# Mutating a minibinder against a thiamine phosphate synthase/TenI domain protein

A binder at this site has to cover a nonpolar patch of proline, valine, leucine and isoleucine while accommodating the glutamate and lysines around it. Burying the patch releases water, but burying a charge without a partner is costly. The target is a thiamine phosphate synthase/TenI domain-containing protein from Saprolegniaceae, and the binder has 63 residues.

Target sequence: MRAFPGLRRPALVLVVSPHDVLEPAALKQALRTLTIDAIQLRNNPDMPVPNSIYIKTATQLAAMRGRRGRCPLLILNAPYDTSFQHLYPEVADVFHYPERTIMDTAVADDLQRGPSIYGFSVHSVPSARRAIKLGASYLQVGTMFPTASHPEKKVVEGPALIHEIHKRFPNVPLIGIGGIDETNCAEVLAAGASGVSVIRAILAAKGPSTVAEHLRRELDTRRGD

Starting binder: SQTEQDAIDLRNWIRAGERTLAREIRTGGDPDDIQFLQDFLPELRRDHRGLVAKAERERRAAA

The two are predicted to dock like this:
Amino acid sequence: MRAFPGLRRPALVLVVSPHDVLEPAALKQALRTLTIDAIQLRNNPDMPVPNSIYIKTATQLAAMRGRRGRCPLLILNAPYDTSFQHLYPEVADVFHYPERTIMDTAVADDLQRGPSIYGFSVHSVPSARRAIKLGASYLQVGTMFPTASHPEKKVVEGPALIHEIHKRFPNVPLIGIGGIDETNCAEVLAAGASGVSVIRAILAAKGPSTVAEHLRRELDTRRGD
Amino acid sequence: SQTEQDAIDLRNWIRAGERTLAREIRTGGDPDDIQFLQDFLPELRRDHRGLVAKAERERRAAA
């Protein structure tokens, strides 16, 4: 299946930080729209929390979405080792690993031994090929467009990278990330993505539910029948 | 040390949560959101005290 795990529509992934758990009203507004297919927890490098607290925030996010099996899925960004898979195998539905993990032989051995579902950040075709060989269930492909949220990112790979990966590996779900909003998300799908990730576009908005609904509409409109 | 940095980071995060809680009380926020923060922040404060104690033990062991 080429769709993001278990999805019948283009995926809308909401990337959140532990700080966003401390703003439950905004998060609840977005989640109540039923437009978000996955929450991806990422430790914010500008305001990080220790690992034990990070796991507590993952547990709280799982509780905020209600019963297990209801949308959205919980994706947990883990460190480049597999410690979270071993210590907290049930904390999330999916583990997400940074691109540097792809080159670590010890991590590769650990990933293949476990039953966890996982994916990787990739920024090149060679990294994508290697991640697929490691058993990735999806790839998060960045950076799609320039973004003020991460001004340190000087290189924008663009939707062309999604097109290249999709052409070579058409059966692997691809999720675009970086600079995505309602004005450009359709271009990412047109390149062959199965969905998009957004970081601040929803939770930083004055109306998180309105922005989530606009993104959902744009993604659904561009999905070819 | 990493433990000392973890304690600093957690303290800053707790301050952010305390500001949010104060704002929600002042503005008449959803009682369930207020209750969540009132339950969660003491857990974080306990964890912070644990990190401070661990950092002190590590400092003593290194002396």

All structures and outcomes here are predictions from a model, unverified by measurement.

The binder presents two helices. Helix 1 sets Trp13 against target Pro18, His19, Leu22, Val49 and Ile53, while helix 2 runs past target Pro24, Lys28, Ile53, Lys56 and Gln60. Mutations always refer to the binder, and each mutant is compared with the parent, the best design up to that point.

## The flanks near target Glu23, Ile53 and Lys56

Mutant p.Asp9Ile + p.Thr20Lys: binding is likely looser than the parent's. In the parent, Asp9 only grazes target Pro48, and Thr20 hydrogen-bonds to target Glu23. Lysine might seem a natural partner for that glutamate, but the model cannot place the mutant with confidence, and neither mutation can be blamed alone.

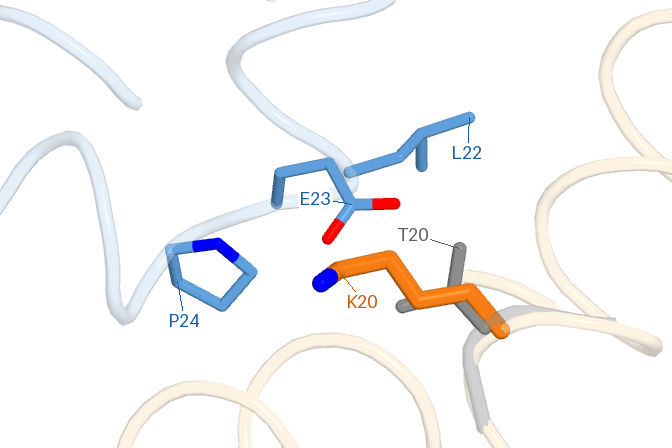
The p.Thr20Lys mutation, laid onto the parent's pose, with the old side chain gray, the new one orange and target Leu22, Glu23 and Pro24 blue. Each close-up shows one of several predicted models, with close polar atoms joined by dashes; only those that persist from model to model count as bonds in the text.

In the p.Leu44Glu mutant, predicted recognition of the target improves. Glu44 on helix 2 rests against target Ile53 as leucine did, while binder Asp6 loses its packing on target Pro50, and binder Asp33 its packing on target Pro24 and Lys28. These contacts do not explain the gain, although an acid may suit the neighborhood of target Lys56. This mutant becomes the parent.

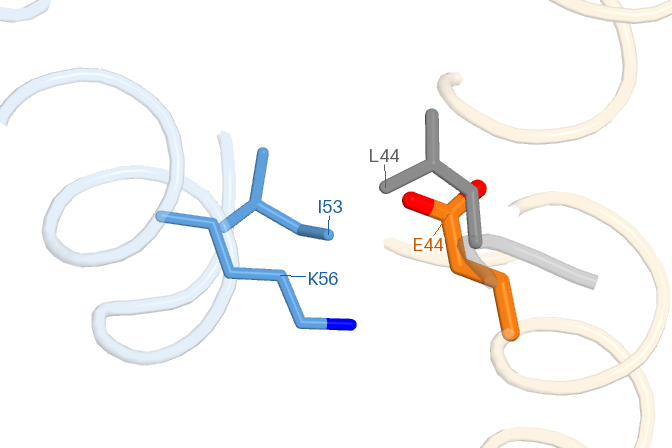
The p.Leu44Glu mutation beside target Ile53 and Lys56.

The model estimates that p.Leu10Val greatly diminishes binding. Leu10 on helix 1 lies against target Pro50 and Ile53, whereas the valine mutant has no reliable placement. Valine branches close to the backbone and is less comfortable in a helix, which may contribute. The parent stays.

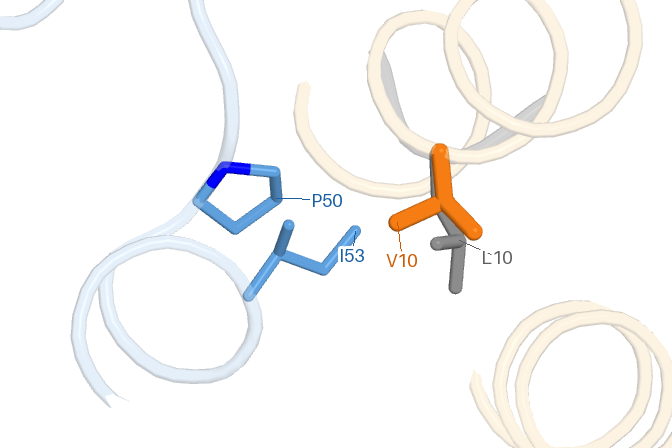
The p.Leu10Val mutation beside target Pro50 and Ile53.

Mutant p.Glu43Ser: binding is likely far looser. In this parent, Glu43 on helix 2 forms a salt bridge with target Lys56. Serine is short, uncharged and a weaker helix former, any of which could matter, but no dependable complex emerges to tell them apart.

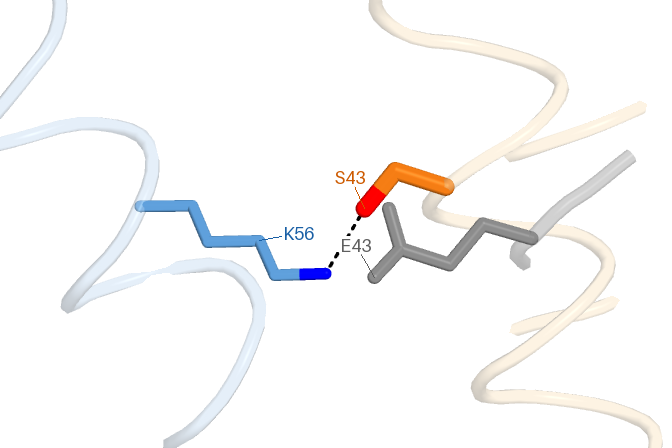
The p.Glu43Ser mutation beside target Lys56.

With p.Thr20Ser, predicted recognition is much poorer than in the parent. Thr20 both hydrogen-bonds to target Glu23 and packs against it. Serine keeps the hydroxyl but lacks the methyl, and the binder's position becomes uncertain. Threonine's branched shape may help to seat that hydroxyl, and it is retained.

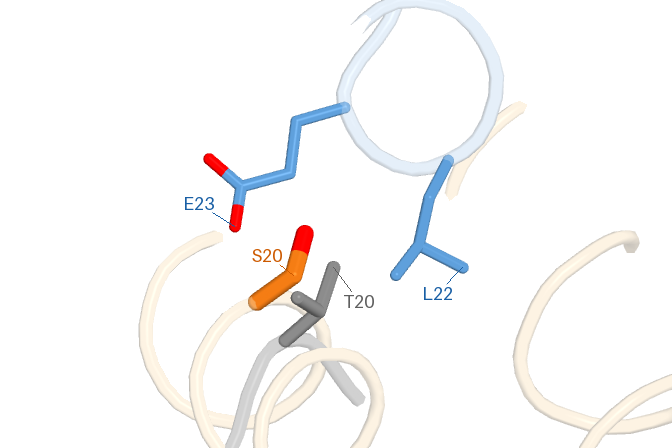
The p.Thr20Ser mutation beside target Leu22 and Glu23.

## The pocket at target Pro18 and the surrounding rim

The model estimates that p.Trp13Tyr greatly boosts binding. Tyr13 keeps tryptophan's contacts with target Pro18, His19, Leu22, Val49 and Ile53 and adds a hydrogen bond to the Pro18 backbone. Binder Asp6 regains target Pro50 and binder Asp9 meets target Val49, although Thr20 loses its hydrogen bond and binder Glu24 comes close to the like-charged target Glu23. The smaller ring may let helix 1 settle better against the patch. This mutant is the new parent.

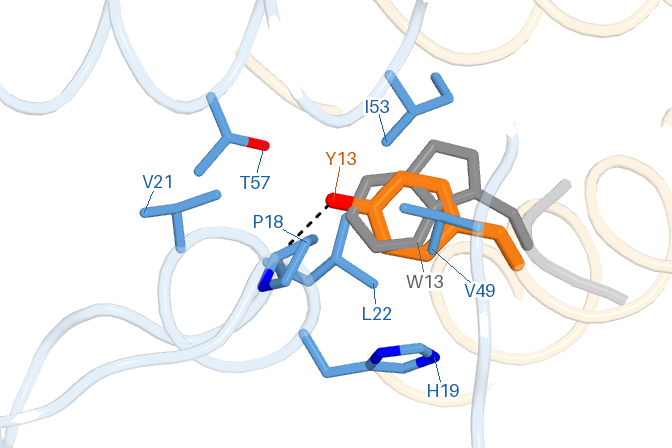
The p.Trp13Tyr mutation among target Pro18, His19, Val21, Leu22, Val49, Ile53 and Thr57.

Mutant p.Asp32Glu + p.Glu44Leu: binding is likely tighter than the parent's. Asp32 has no lasting target contact, but the longer Glu32 reaches from helix 2 to form a salt bridge with target Lys28. Restoring Leu44 keeps the packing on target Ile53 and gives up a bridge that Glu44 has by now formed with Lys56. Binder Thr20 recovers its hydrogen bond, Phe36 gains packing on target Val21 and Pro24, and Asp9 leaves Val49. The credit cannot be divided, and both mutations pass into the parent.

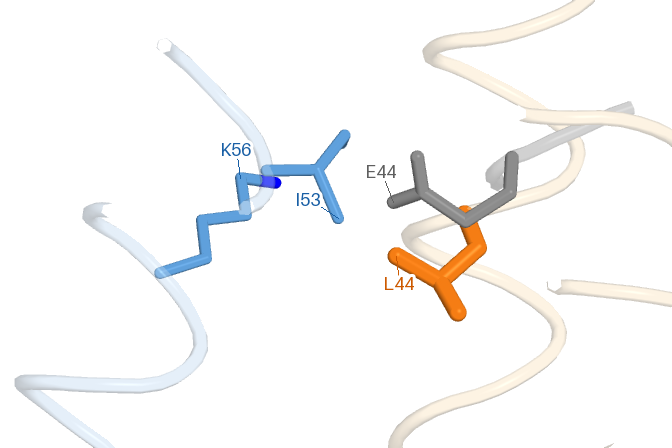
The p.Glu44Leu mutation beside target Ile53 and Lys56.

In the p.Asp9Tyr mutant, predicted recognition roughly equals the parent's. Either side chain leans on target Pro48, so the ring finds no additional partner, and binder Glu24 moves away from target Glu23 without evident benefit. Asp9 stays.

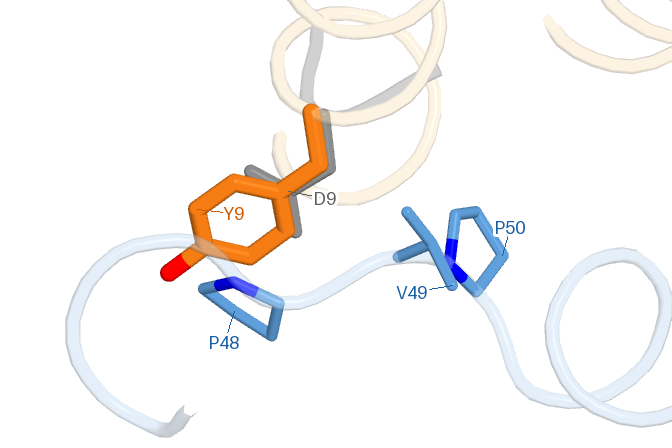
The p.Asp9Tyr mutation beside target Pro48, Val49 and Pro50.

The model estimates that p.Gln35Glu leaves binding about unchanged. Neither residue makes a persistent target contact from this spot on helix 2, so the added charge presumably faces water. The Glu24 approach to target Glu23 again disappears, and the parent is kept.

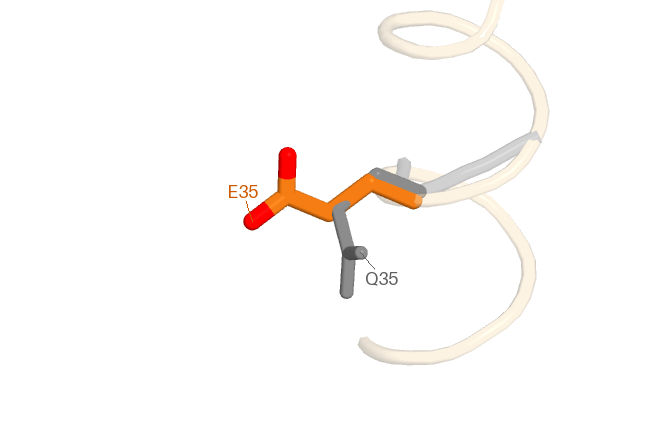
The p.Gln35Glu mutation, with no target residue near enough to be drawn.

## Helix 1 along the nonpolar patch

Mutant p.Tyr13Gln + p.Asp33Leu: binding is likely far looser. The parent's Tyr13 spans the pocket, now including target Thr57, while Asp33 touches target Pro24 and pairs with Lys28. The mutant docks differently, with Gln13 touching only target His19 and Leu33 lying on target Gln60. Losing the ring, the charge or both could be responsible.

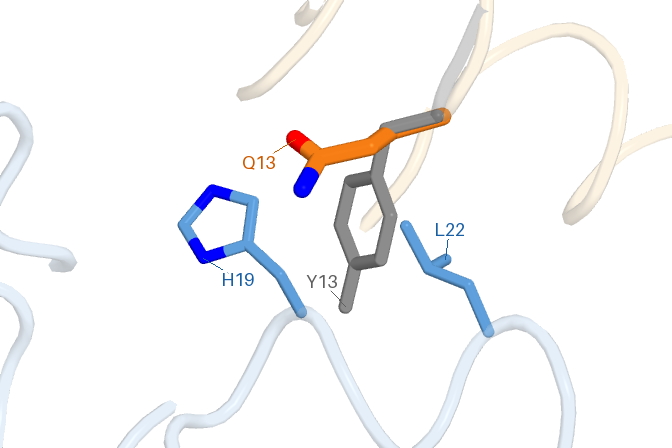
The p.Tyr13Gln mutation near target His19 and Leu22, with the parent laid onto the mutant's pose.

With p.Tyr13Ala alone, predicted recognition is far poorer, and the model finds no convincing arrangement. A methyl group cannot span the surface that tyrosine covers, which suggests that the ring anchors the binder.

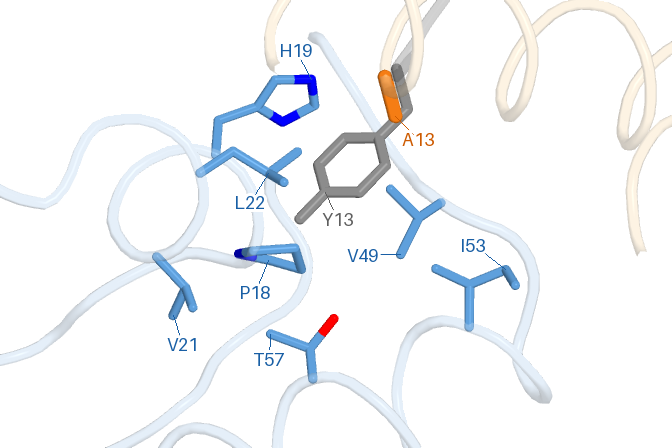
The p.Tyr13Ala mutation among target Pro18, His19, Val21, Leu22, Val49, Ile53 and Thr57.

The model estimates that p.Tyr13Phe makes little difference to binding. Phenylalanine packs against the same target residues but cannot hydrogen-bond to the Pro18 backbone. Tyrosine's advantage over tryptophan therefore probably comes from ring size and shape more than from its hydroxyl. Tyr13 stays.

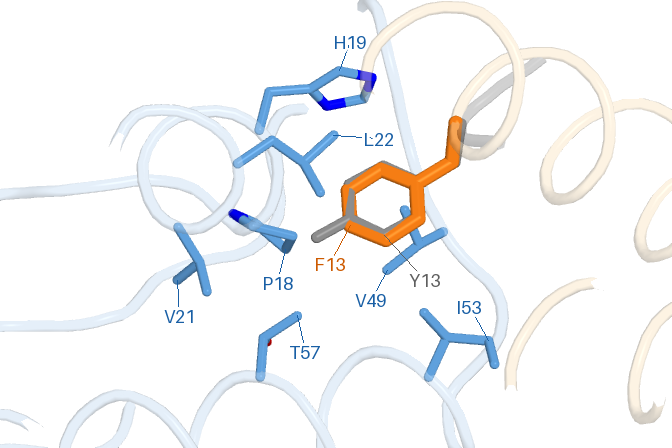
The p.Tyr13Phe mutation among target Pro18, His19, Val21, Leu22, Val49, Ile53 and Thr57.

Mutant p.Leu10Ser: binding is likely on par with the parent, which is kept. Ser10 still touches target Pro50 but no longer reaches Ile53. On helix 2, Glu43 and Asp47 lose their salt bridges to target Lys56. Asp47 also leaves Ile53 and hydrogen-bonds to target Ser52, and both it and Phe40 pack on Lys56. These adjustments may compensate. Lost bulk alone thus seems a poor explanation for the valine result, though that mutant had a different parent.

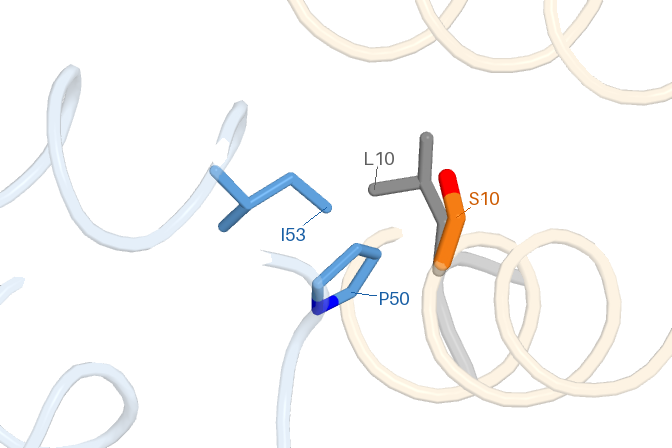
The p.Leu10Ser mutation beside target Pro50 and Ile53.

In the p.Tyr13Ser + p.Ala16Phe mutant, predicted recognition is much poorer. Ser13 hydrogen-bonds to target His19 but gives up the pocket packing. Phe16 lies on target His19, Leu22 and Glu23, where alanine only brushed the first two. Binder Phe40 gains target Lys56, while the Thr20 hydrogen bond, the Glu32 salt bridge and Phe36's contact with target Val21 vanish. In this pairing, a ring one turn along does not appear to replace the ring at 13.

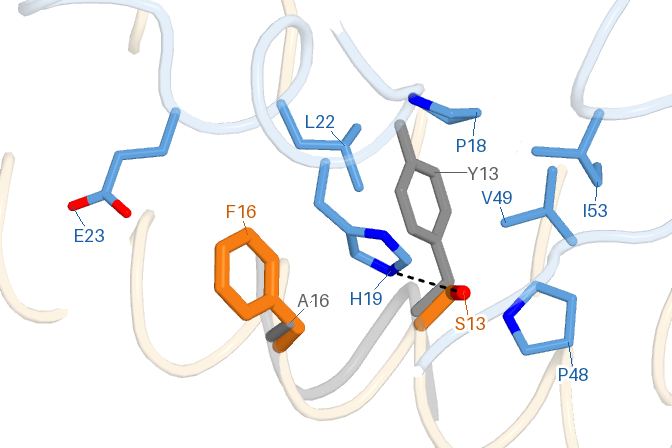
The p.Tyr13Ser and p.Ala16Phe mutations near target Pro18, His19, Leu22, Glu23, Val49 and Ile53.

The model estimates that p.Tyr13Asn sharply diminishes binding, and it yields no trustworthy pose. A short, polar amide is presumably a poor substitute for a ring among these largely nonpolar side chains.

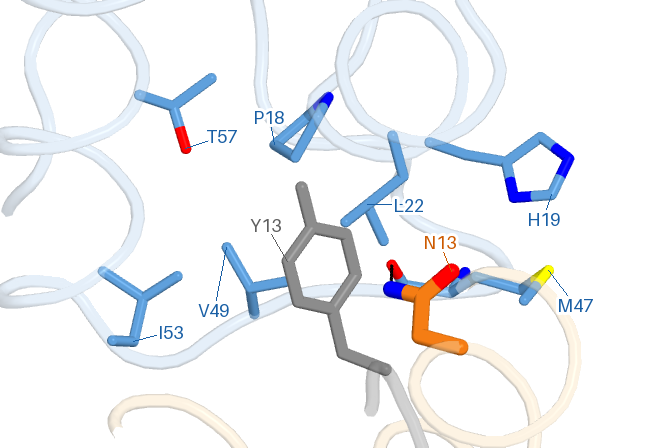
The p.Tyr13Asn mutation near target Pro18, His19, Leu22, Met47, Val49, Ile53 and Thr57.

Mutant p.Thr20Arg: binding is likely looser. In place of threonine's hydrogen bond, Arg20 packs and forms a salt bridge with target Glu23, and it hydrogen-bonds to the target Leu22 backbone. Binder Glu24 moves away from Glu23, but Asp30 and Glu32 lose their bridges to target Lys28. The long side chain may shift the binder enough to outweigh its local gains, and Thr20 stays.

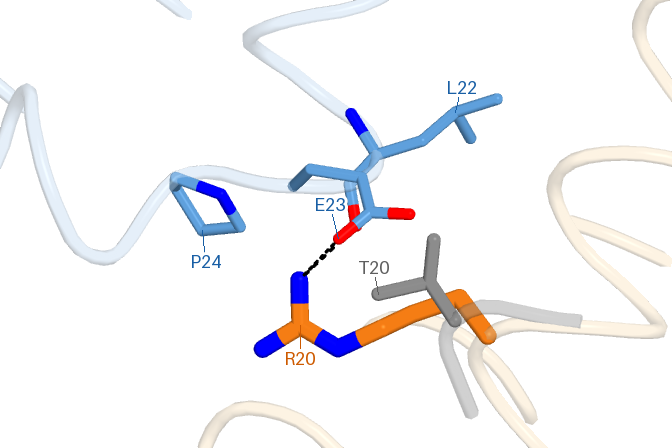
The p.Thr20Arg mutation beside target Leu22, Glu23 and Pro24.

## The interface as a whole

The best design carries p.Trp13Tyr + p.Asp32Glu, with position 44 back at leucine. It is predicted to bind far better than the starting design, through a confidently modelled interface.

Final binder: SQTEQDAIDLRNYIRAGERTLAREIRTGGDPEDIQFLQDFLPELRRDHRGLVAKAERERRAAA

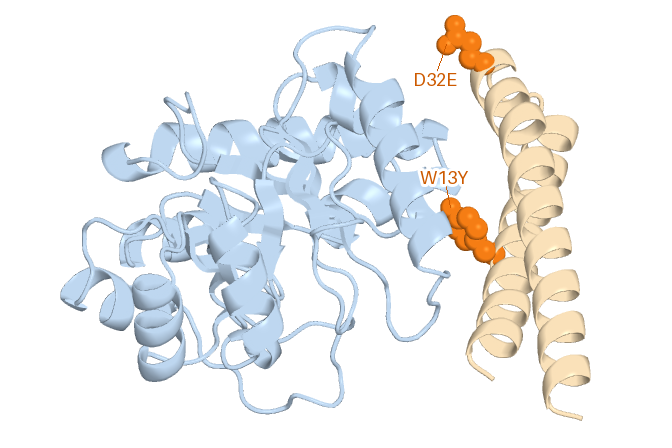
The final complex, with the target pale blue, the binder pale orange and the side chains that differ from the start as orange spheres.

The predictions favor tyrosine or phenylalanine at binder position 13, against target Pro18, His19, Leu22, Val49, Ile53 and Thr57. Tryptophan does less well, and every nonaromatic replacement tried, alone or paired, does far worse. Binder Phe36, Leu37, Phe40 and Leu44 extend the nonpolar cover, although they are largely untested and the preference at 44 is unresolved.

At the rim, the model favors threonine at 20 facing target Glu23, alongside binder Arg23. The best design also sets acids at 30, 32 and 33 against target Lys28, and at 43 and 47 against Lys56, though the Lys56 bridges can give way to other contacts. Tyrosine at 9, serine at 10 and glutamate at 35 are tolerated without gain. The predictions argue against valine at 10, serine at 43, and serine or a long basic side chain at 20, even where that side chain adds a salt bridge.